# Side-chain replacements in a nanobody directed against a Fic family protein

The target was a Fic family protein from Gammaproteobacteria: MCLKITKTNKGNFLSDHNGCSIIESQETLKQATPEANNYESAVLSYCMTPKNREQIQQHLGLKNREYFIKNILKPLIDASKLALTIPDKPTSPKQKFITVQTGQ

The starting binder was a nanobody (VHH) of 117 residues: QVQLQESGGGLVQAGGSLRLSCAASGSISSFGWMGWYRQAPGKQRELVAVIIDESRYYADSVKGRFTISRDNAKNTVYLQMDSLRPEDTAVYYCNADDEDDGDEEYWGQGTQVTVSS

Residues were numbered sequentially along each chain, not by an antibody scheme. All structures and effects on binding came from computational prediction, and none was measured.

The site consisted largely of two target loops and the neighbouring strands. The loop from Met48 to Lys51 met binder Trp33 (CDR1), Val50 (CDR2), Glu105 (CDR3) and the framework residues Tyr37 and Trp107. A second surface, including target Ala83, Thr85, Ile86, Lys94, Lys96 and Ile98, was covered mainly by CDR2, with framework Leu47 alongside. Target Gln55, in a helix, lay within reach of CDR3.

## 1. Asp97→Tyr

The first candidate, Asp97→Tyr in CDR3, scored below the starting design. The aspartate had only grazed target Lys96, and with tyrosine the complex could not be modelled reliably. A small acidic group probably suited the neighbourhood of that lysine better than a bulky neutral ring.

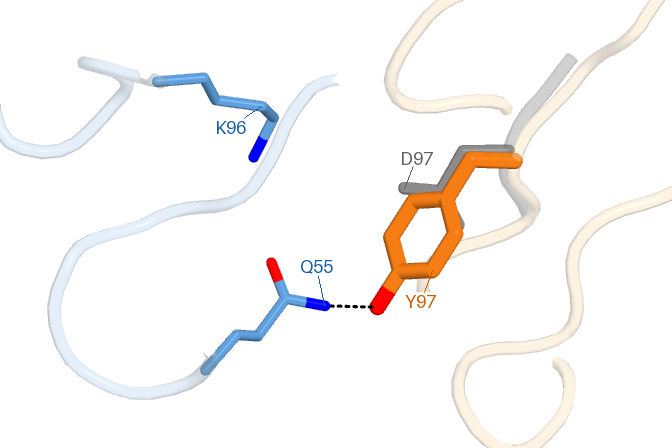
Asp97→Tyr beside target Gln55 and Lys96, with the old side chain in gray, the new one in orange and target residues in blue. The close-ups each come from a single predicted structure, whose polar contacts are dashed; the text goes by what most predictions agree on, which may be fewer bonds.

## 2. Glu105→Trp

Glu105→Trp, also in CDR3, was expected to hurt binding severely. The glutamate had rested against target Thr49, hydrogen-bonded to it and formed a salt bridge with target Lys51. The variant had no dependable binding mode, plausibly because an indole is much larger and cannot supply the negative charge.

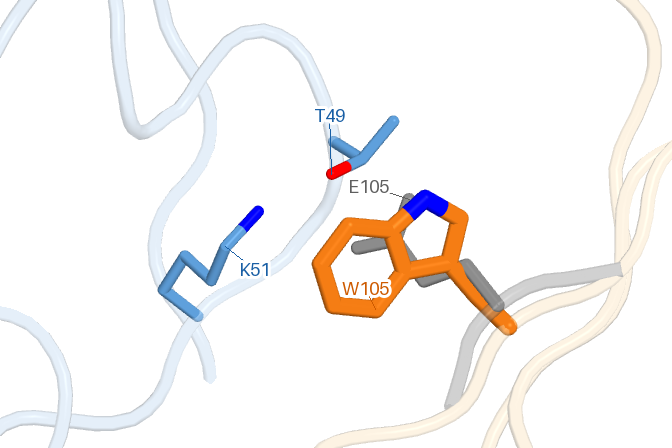
Glu105→Trp with target Thr49 and Lys51, the variant superimposed on the earlier pose.

## 3. Tyr57→Leu

With Tyr57→Leu in CDR2, the candidate scored about level with the starting design, which remained the running best. Tyrosine had lain against target Ala83 and Ile98, whereas leucine met target Thr85. The nanobody shifted, and its Val50, Asp53 and Ser55 lost their packing against target Pro50, Lys94 and Ile86, respectively. The contacts did not explain why these losses cost so little.

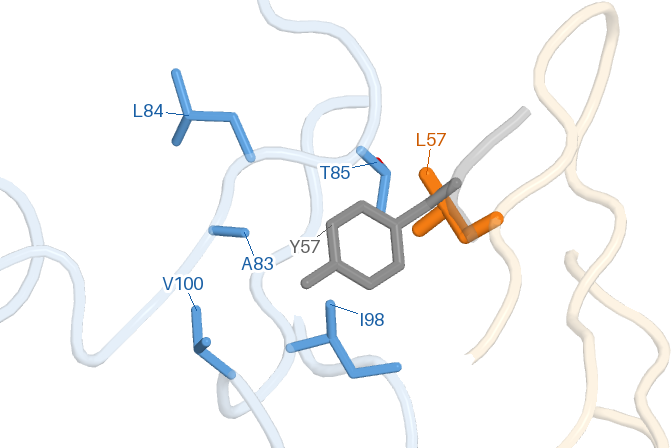
Tyr57→Leu among target Ala83, Thr85 and Ile98.

## 4. Val50→Ile + Ser55→Asp

The CDR2 pair Val50→Ile + Ser55→Asp scored below the running best. Valine had contacted target Pro50 and serine target Ile86, but the variant's placement was uncertain. An extra methyl group may have crowded the proline, or a carboxylate may have been unwelcome beside the nonpolar isoleucine; the two effects could not be separated.

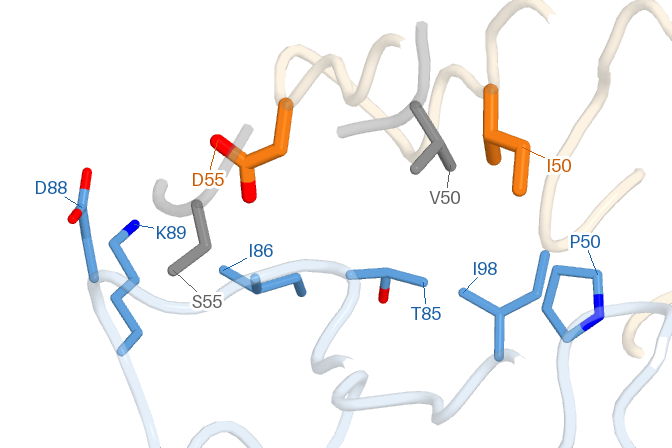
Val50→Ile + Ser55→Asp with nearby target residues, including Pro50, Thr85, Ile86 and Asp88.

## 5. Ile52→Ser

The CDR2 replacement Ile52→Ser was expected to hurt. Isoleucine had packed against target Thr85 and Lys96, both of which offer nonpolar carbon surface despite their polar groups. Serine gave no trustworthy model of the complex and was probably too small and polar to cover that surface.

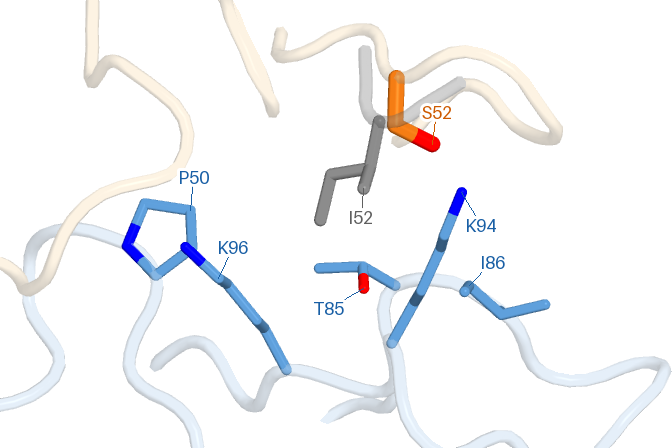
Ile52→Ser near target Thr85, Ile86 and Lys96.

## 6. Ile52→Pro

Ile52→Pro also scored below the running best. The packing against target Thr85 and Lys96 gave way to an unresolved interface. Although proline is nonpolar, it restricts the backbone and lacks an amide hydrogen, so it may have distorted CDR2.

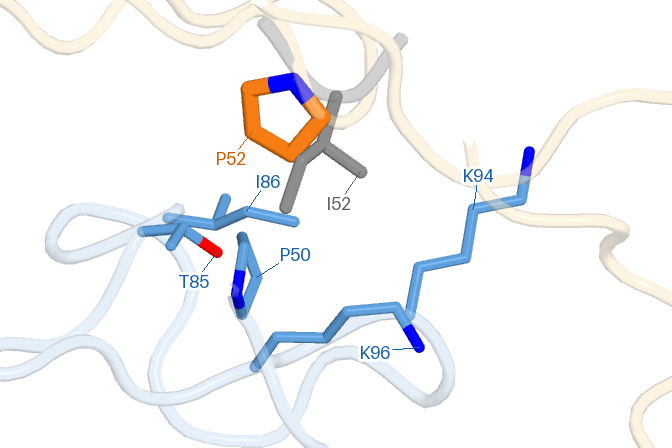
Ile52→Pro near target Thr85, Ile86 and Lys96.

## 7. Asp103→Tyr

Asp103→Tyr in CDR3 was expected to help, and this candidate became the running best. Aspartate had hydrogen-bonded to target Gln55, while tyrosine packed against the same residue. A broad ring laid on the helix may have been worth more than an exposed hydrogen bond, for which water competes.

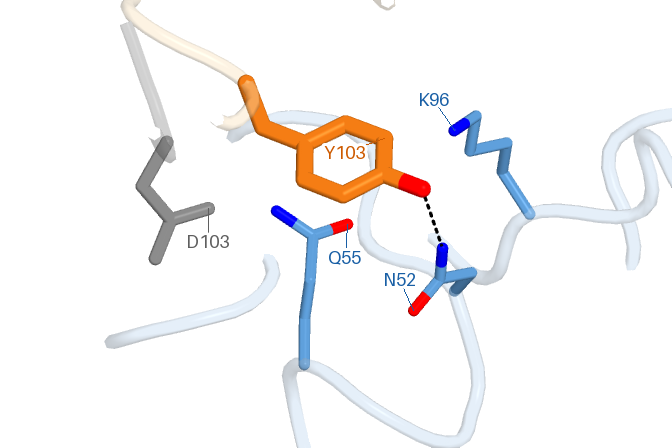
Asp103→Tyr with target Asn52, Gln55 and Lys96, the earlier binder superimposed on the new pose.

## 8. Asp53→Glu + Tyr57→Phe

Made in CDR2 of the Tyr103 design, Asp53→Glu + Tyr57→Phe scored below it. Asp53 had packed against target Lys94 and formed a salt bridge with it, yet the longer glutamate hardly met the lysine. Phe57 kept target Ile98 but exchanged Ala83 for Thr85. Binder Leu47 also lost its backbone hydrogen bond to target Gln101, and binder Ser55 its contact with target Ile86. Two conservative replacements thus disturbed a wide area, though neither could be blamed alone.

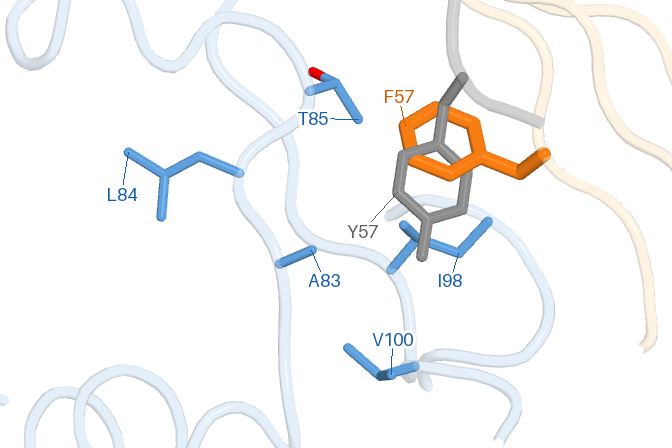
Tyr57→Phe among target Ala83, Thr85 and Ile98.

## 9. Trp33→Leu + Ser55→Leu

Trp33→Leu + Ser55→Leu, spanning CDR1 and CDR2, scored far below the running best. The tryptophan had linked both target loops, touching Thr49, Pro50 and Lys96 and hydrogen-bonding to the Pro50 backbone, while the serine had adjoined target Ile86. No reliable arrangement emerged for the variant. Loss of the aromatic ring was a plausible cause, but so was added bulk at binder position 55.

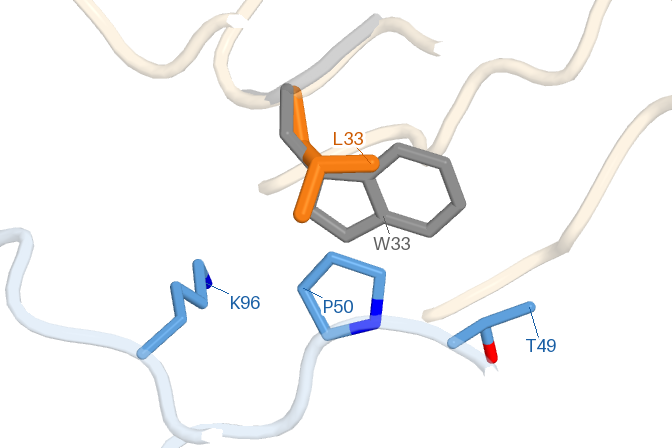
Trp33→Leu with target Thr49, Pro50 and Lys96, the variant superimposed on the earlier pose.

## 10. Tyr103→Phe

Removing a CDR3 hydroxyl through Tyr103→Phe was expected to hurt. Tyrosine had leaned on target Gln55, but phenylalanine held no persistent contact with the target. An aromatic ring alone therefore seemed insufficient, and the hydroxyl may have helped to seat it in these polar surroundings.

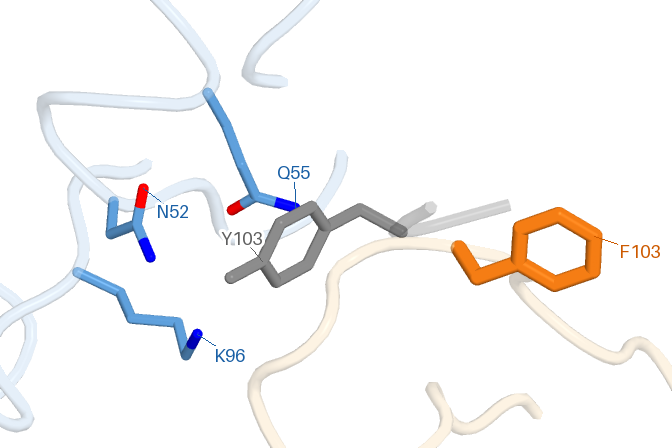
Tyr103→Phe near target Asn52, Gln55 and Lys96.

## 11. Glu99→Lys

The CDR3 charge reversal Glu99→Lys scored far below the running best. Neither side chain touched the target consistently, but the nanobody moved. Its Ile52 gained contact with target Pro50, while its Asp53 and Tyr103 lost their packing against target Lys94 and Gln55. The effect was presumably indirect, arising from an altered loop shape or from repulsion by the lysine-rich site.

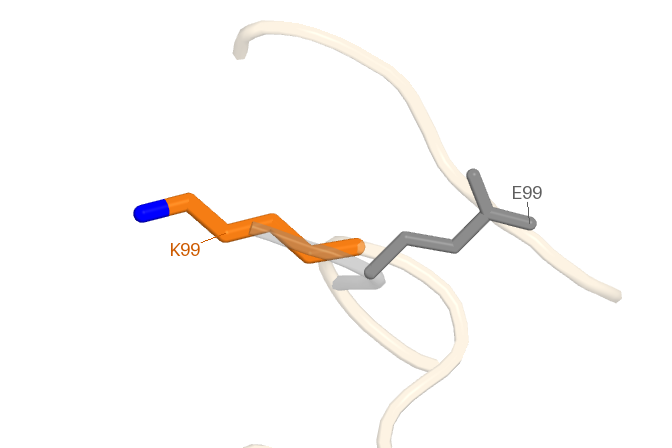
Glu99→Lys, the earlier binder superimposed on the new pose, with no target residue close enough to be drawn.

## 12. Ile52→Trp

In CDR2, Ile52→Trp was expected to hurt greatly. Isoleucine had fitted against target Thr85 and Lys96, whereas the tryptophan variant could not be placed with any certainty. The space between these residues and the binder was probably too tight for an indole.

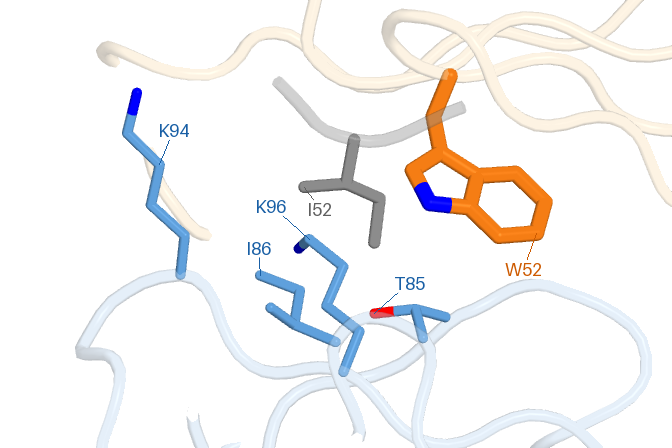
Ile52→Trp with target Thr85, Ile86, Lys94 and Lys96.

## 13. Glu105→Asp

The candidate carrying Glu105→Asp scored far below the running best. Its charge was unchanged, yet its position on the target was poorly defined. Being one methylene shorter, aspartate may have been unable to reach both target Thr49 and Lys51 as glutamate had. Together with the tryptophan result, this suggested a need for both reach and charge.

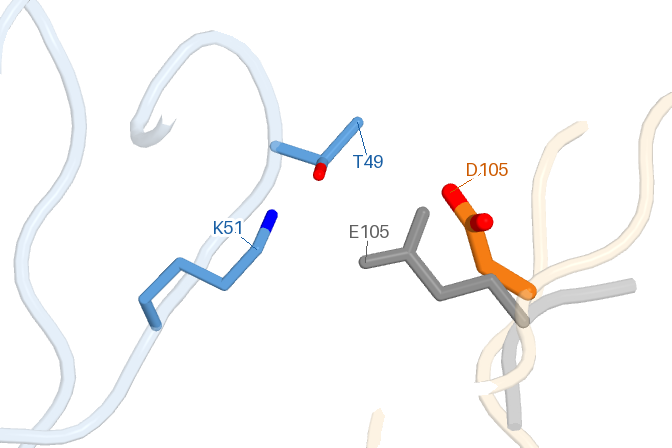
Glu105→Asp beside target Thr49 and Lys51.

## 14. Ile52→Tyr + Tyr103→Leu

Ile52→Tyr + Tyr103→Leu was expected to hurt binding badly. The isoleucine had contacted target Thr85 and Lys96, and the tyrosine target Gln55; without them, no convincing complex was obtained. Crowding in CDR2 and loss of the phenol in CDR3 both agreed with earlier candidates, but their shares were unknown.

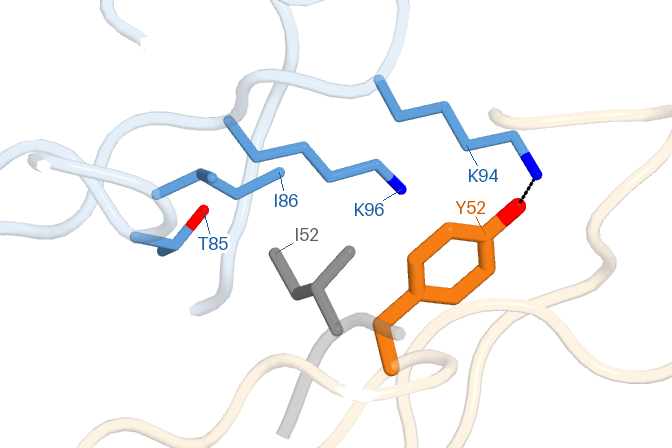
Ile52→Tyr with target Thr85, Ile86, Lys94 and Lys96.

## 15. Ile52→Val

Ile52→Val scored above the running best and was carried forward with Tyr103. Valine retained target Thr85 and Lys96 and added Ile86, while binder Val50 gained contact with target Ile98. A slightly smaller side chain that stayed nonpolar and β-branched apparently let CDR2 settle closer. Serine, proline and tryptophan had each lacked that combination.

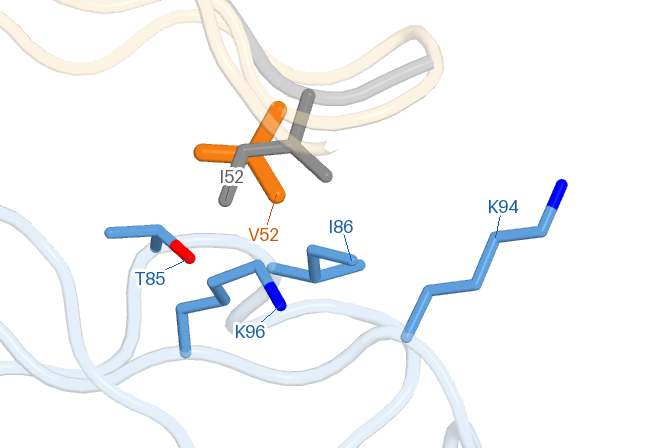
Ile52→Val with target Thr85, Ile86, Lys94 and Lys96.

## 16. Tyr103→Asp

The reversion Tyr103→Asp, made in the Val52 design, was expected to hurt and was not kept. In this background tyrosine had packed against target Gln55 and also hydrogen-bonded to target Asn52. Aspartate recovered only its hydrogen bond to Gln55, supporting the inference that ring and hydroxyl were useful together.

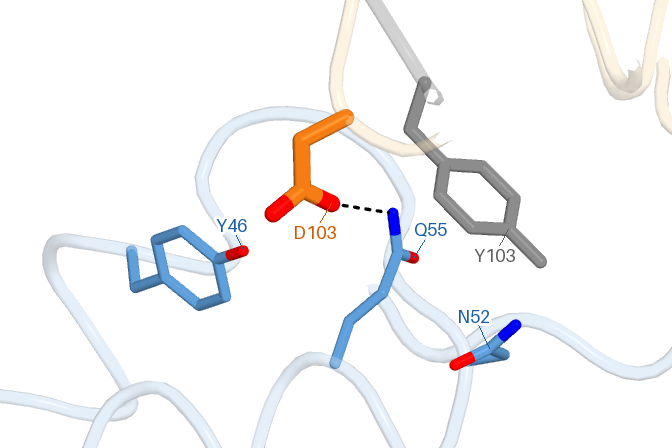
Tyr103→Asp near target Tyr46, Asn52 and Gln55.

## 17. Trp33→Tyr + Glu104→Tyr

Trp33→Tyr + Glu104→Tyr, in CDR1 and CDR3, scored above the running best and replaced it. Tyr33 kept the packing against target Pro50 and Lys96, but gave up target Thr49 and the hydrogen bond to the Pro50 backbone. Tyr104 reached target Lys7, where glutamate had had no lasting partner. As the nanobody shifted, its Asp97 formed a salt bridge with target Lys96, and its Glu105 ceased to pack against target Thr49 while keeping the hydrogen bond. The gains presumably outweighed the losses, but neither replacement was tested alone.

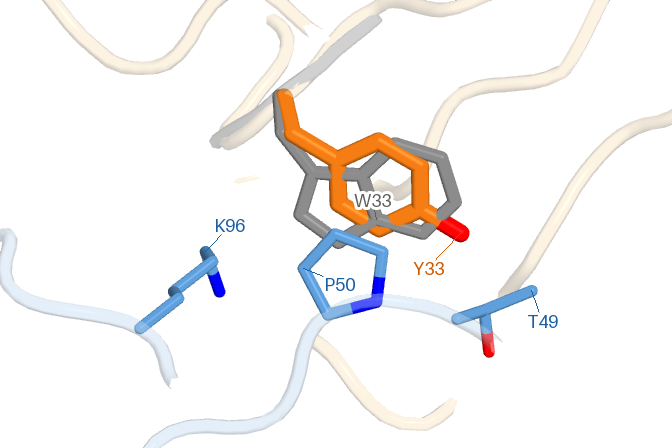
Trp33→Tyr with target Thr49, Pro50 and Lys96, the earlier binder superimposed on the new pose.

## The final design and the preferences of the site

The best design overall carried Trp33→Tyr + Ile52→Val + Asp103→Tyr + Glu104→Tyr. It scored far above the starting nanobody, and its interface was predicted with confidence.

Its sequence was: QVQLQESGGGLVQAGGSLRLSCAASGSISSFGYMGWYRQAPGKQRELVAVIVDESRYYADSVKGRFTISRDNAKNTVYLQMDSLRPEDTAVYYCNADDEDDGYYEYWGQGTQVTVSS

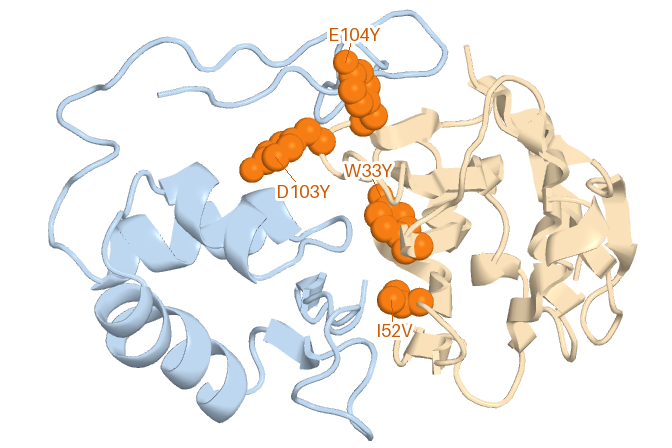
The final complex, with the target in pale blue, the binder in pale orange and the side chains that differ from the start as orange spheres.

The predictions favoured a compact, largely nonpolar centre. An aromatic residue at binder position 33 covered target Pro50 and Lys96, and a small β-branched residue at position 52, preferably valine, fitted target Thr85, Ile86 and Lys96. Binder Val50, Ser55 and Tyr57 extended this surface, although leucine was tolerated at position 57. Framework Tyr37, Leu47 and Trp107 also made contacts but were never varied.

Around that centre, the predictions favoured acidic side chains matched to the target's lysines: binder Asp53 with Lys94, Asp97 with Lys96 and, most clearly, Glu105 with Lys51. Tyrosine was preferred at binder position 103, where it finally packed against target Gln55 and hydrogen-bonded to target Gln58. Binder Tyr104 extended the interface to target Lys7, though its benefit was seen only together with Tyr33.

The changes to avoid, on these predictions, were serine, proline or a large ring at binder position 52, a shorter or bulky residue at 105, tyrosine at 97, and loss of the phenol at 103. Lysine at binder position 99 was also strongly disfavoured, even though that position made no steady contact with the target.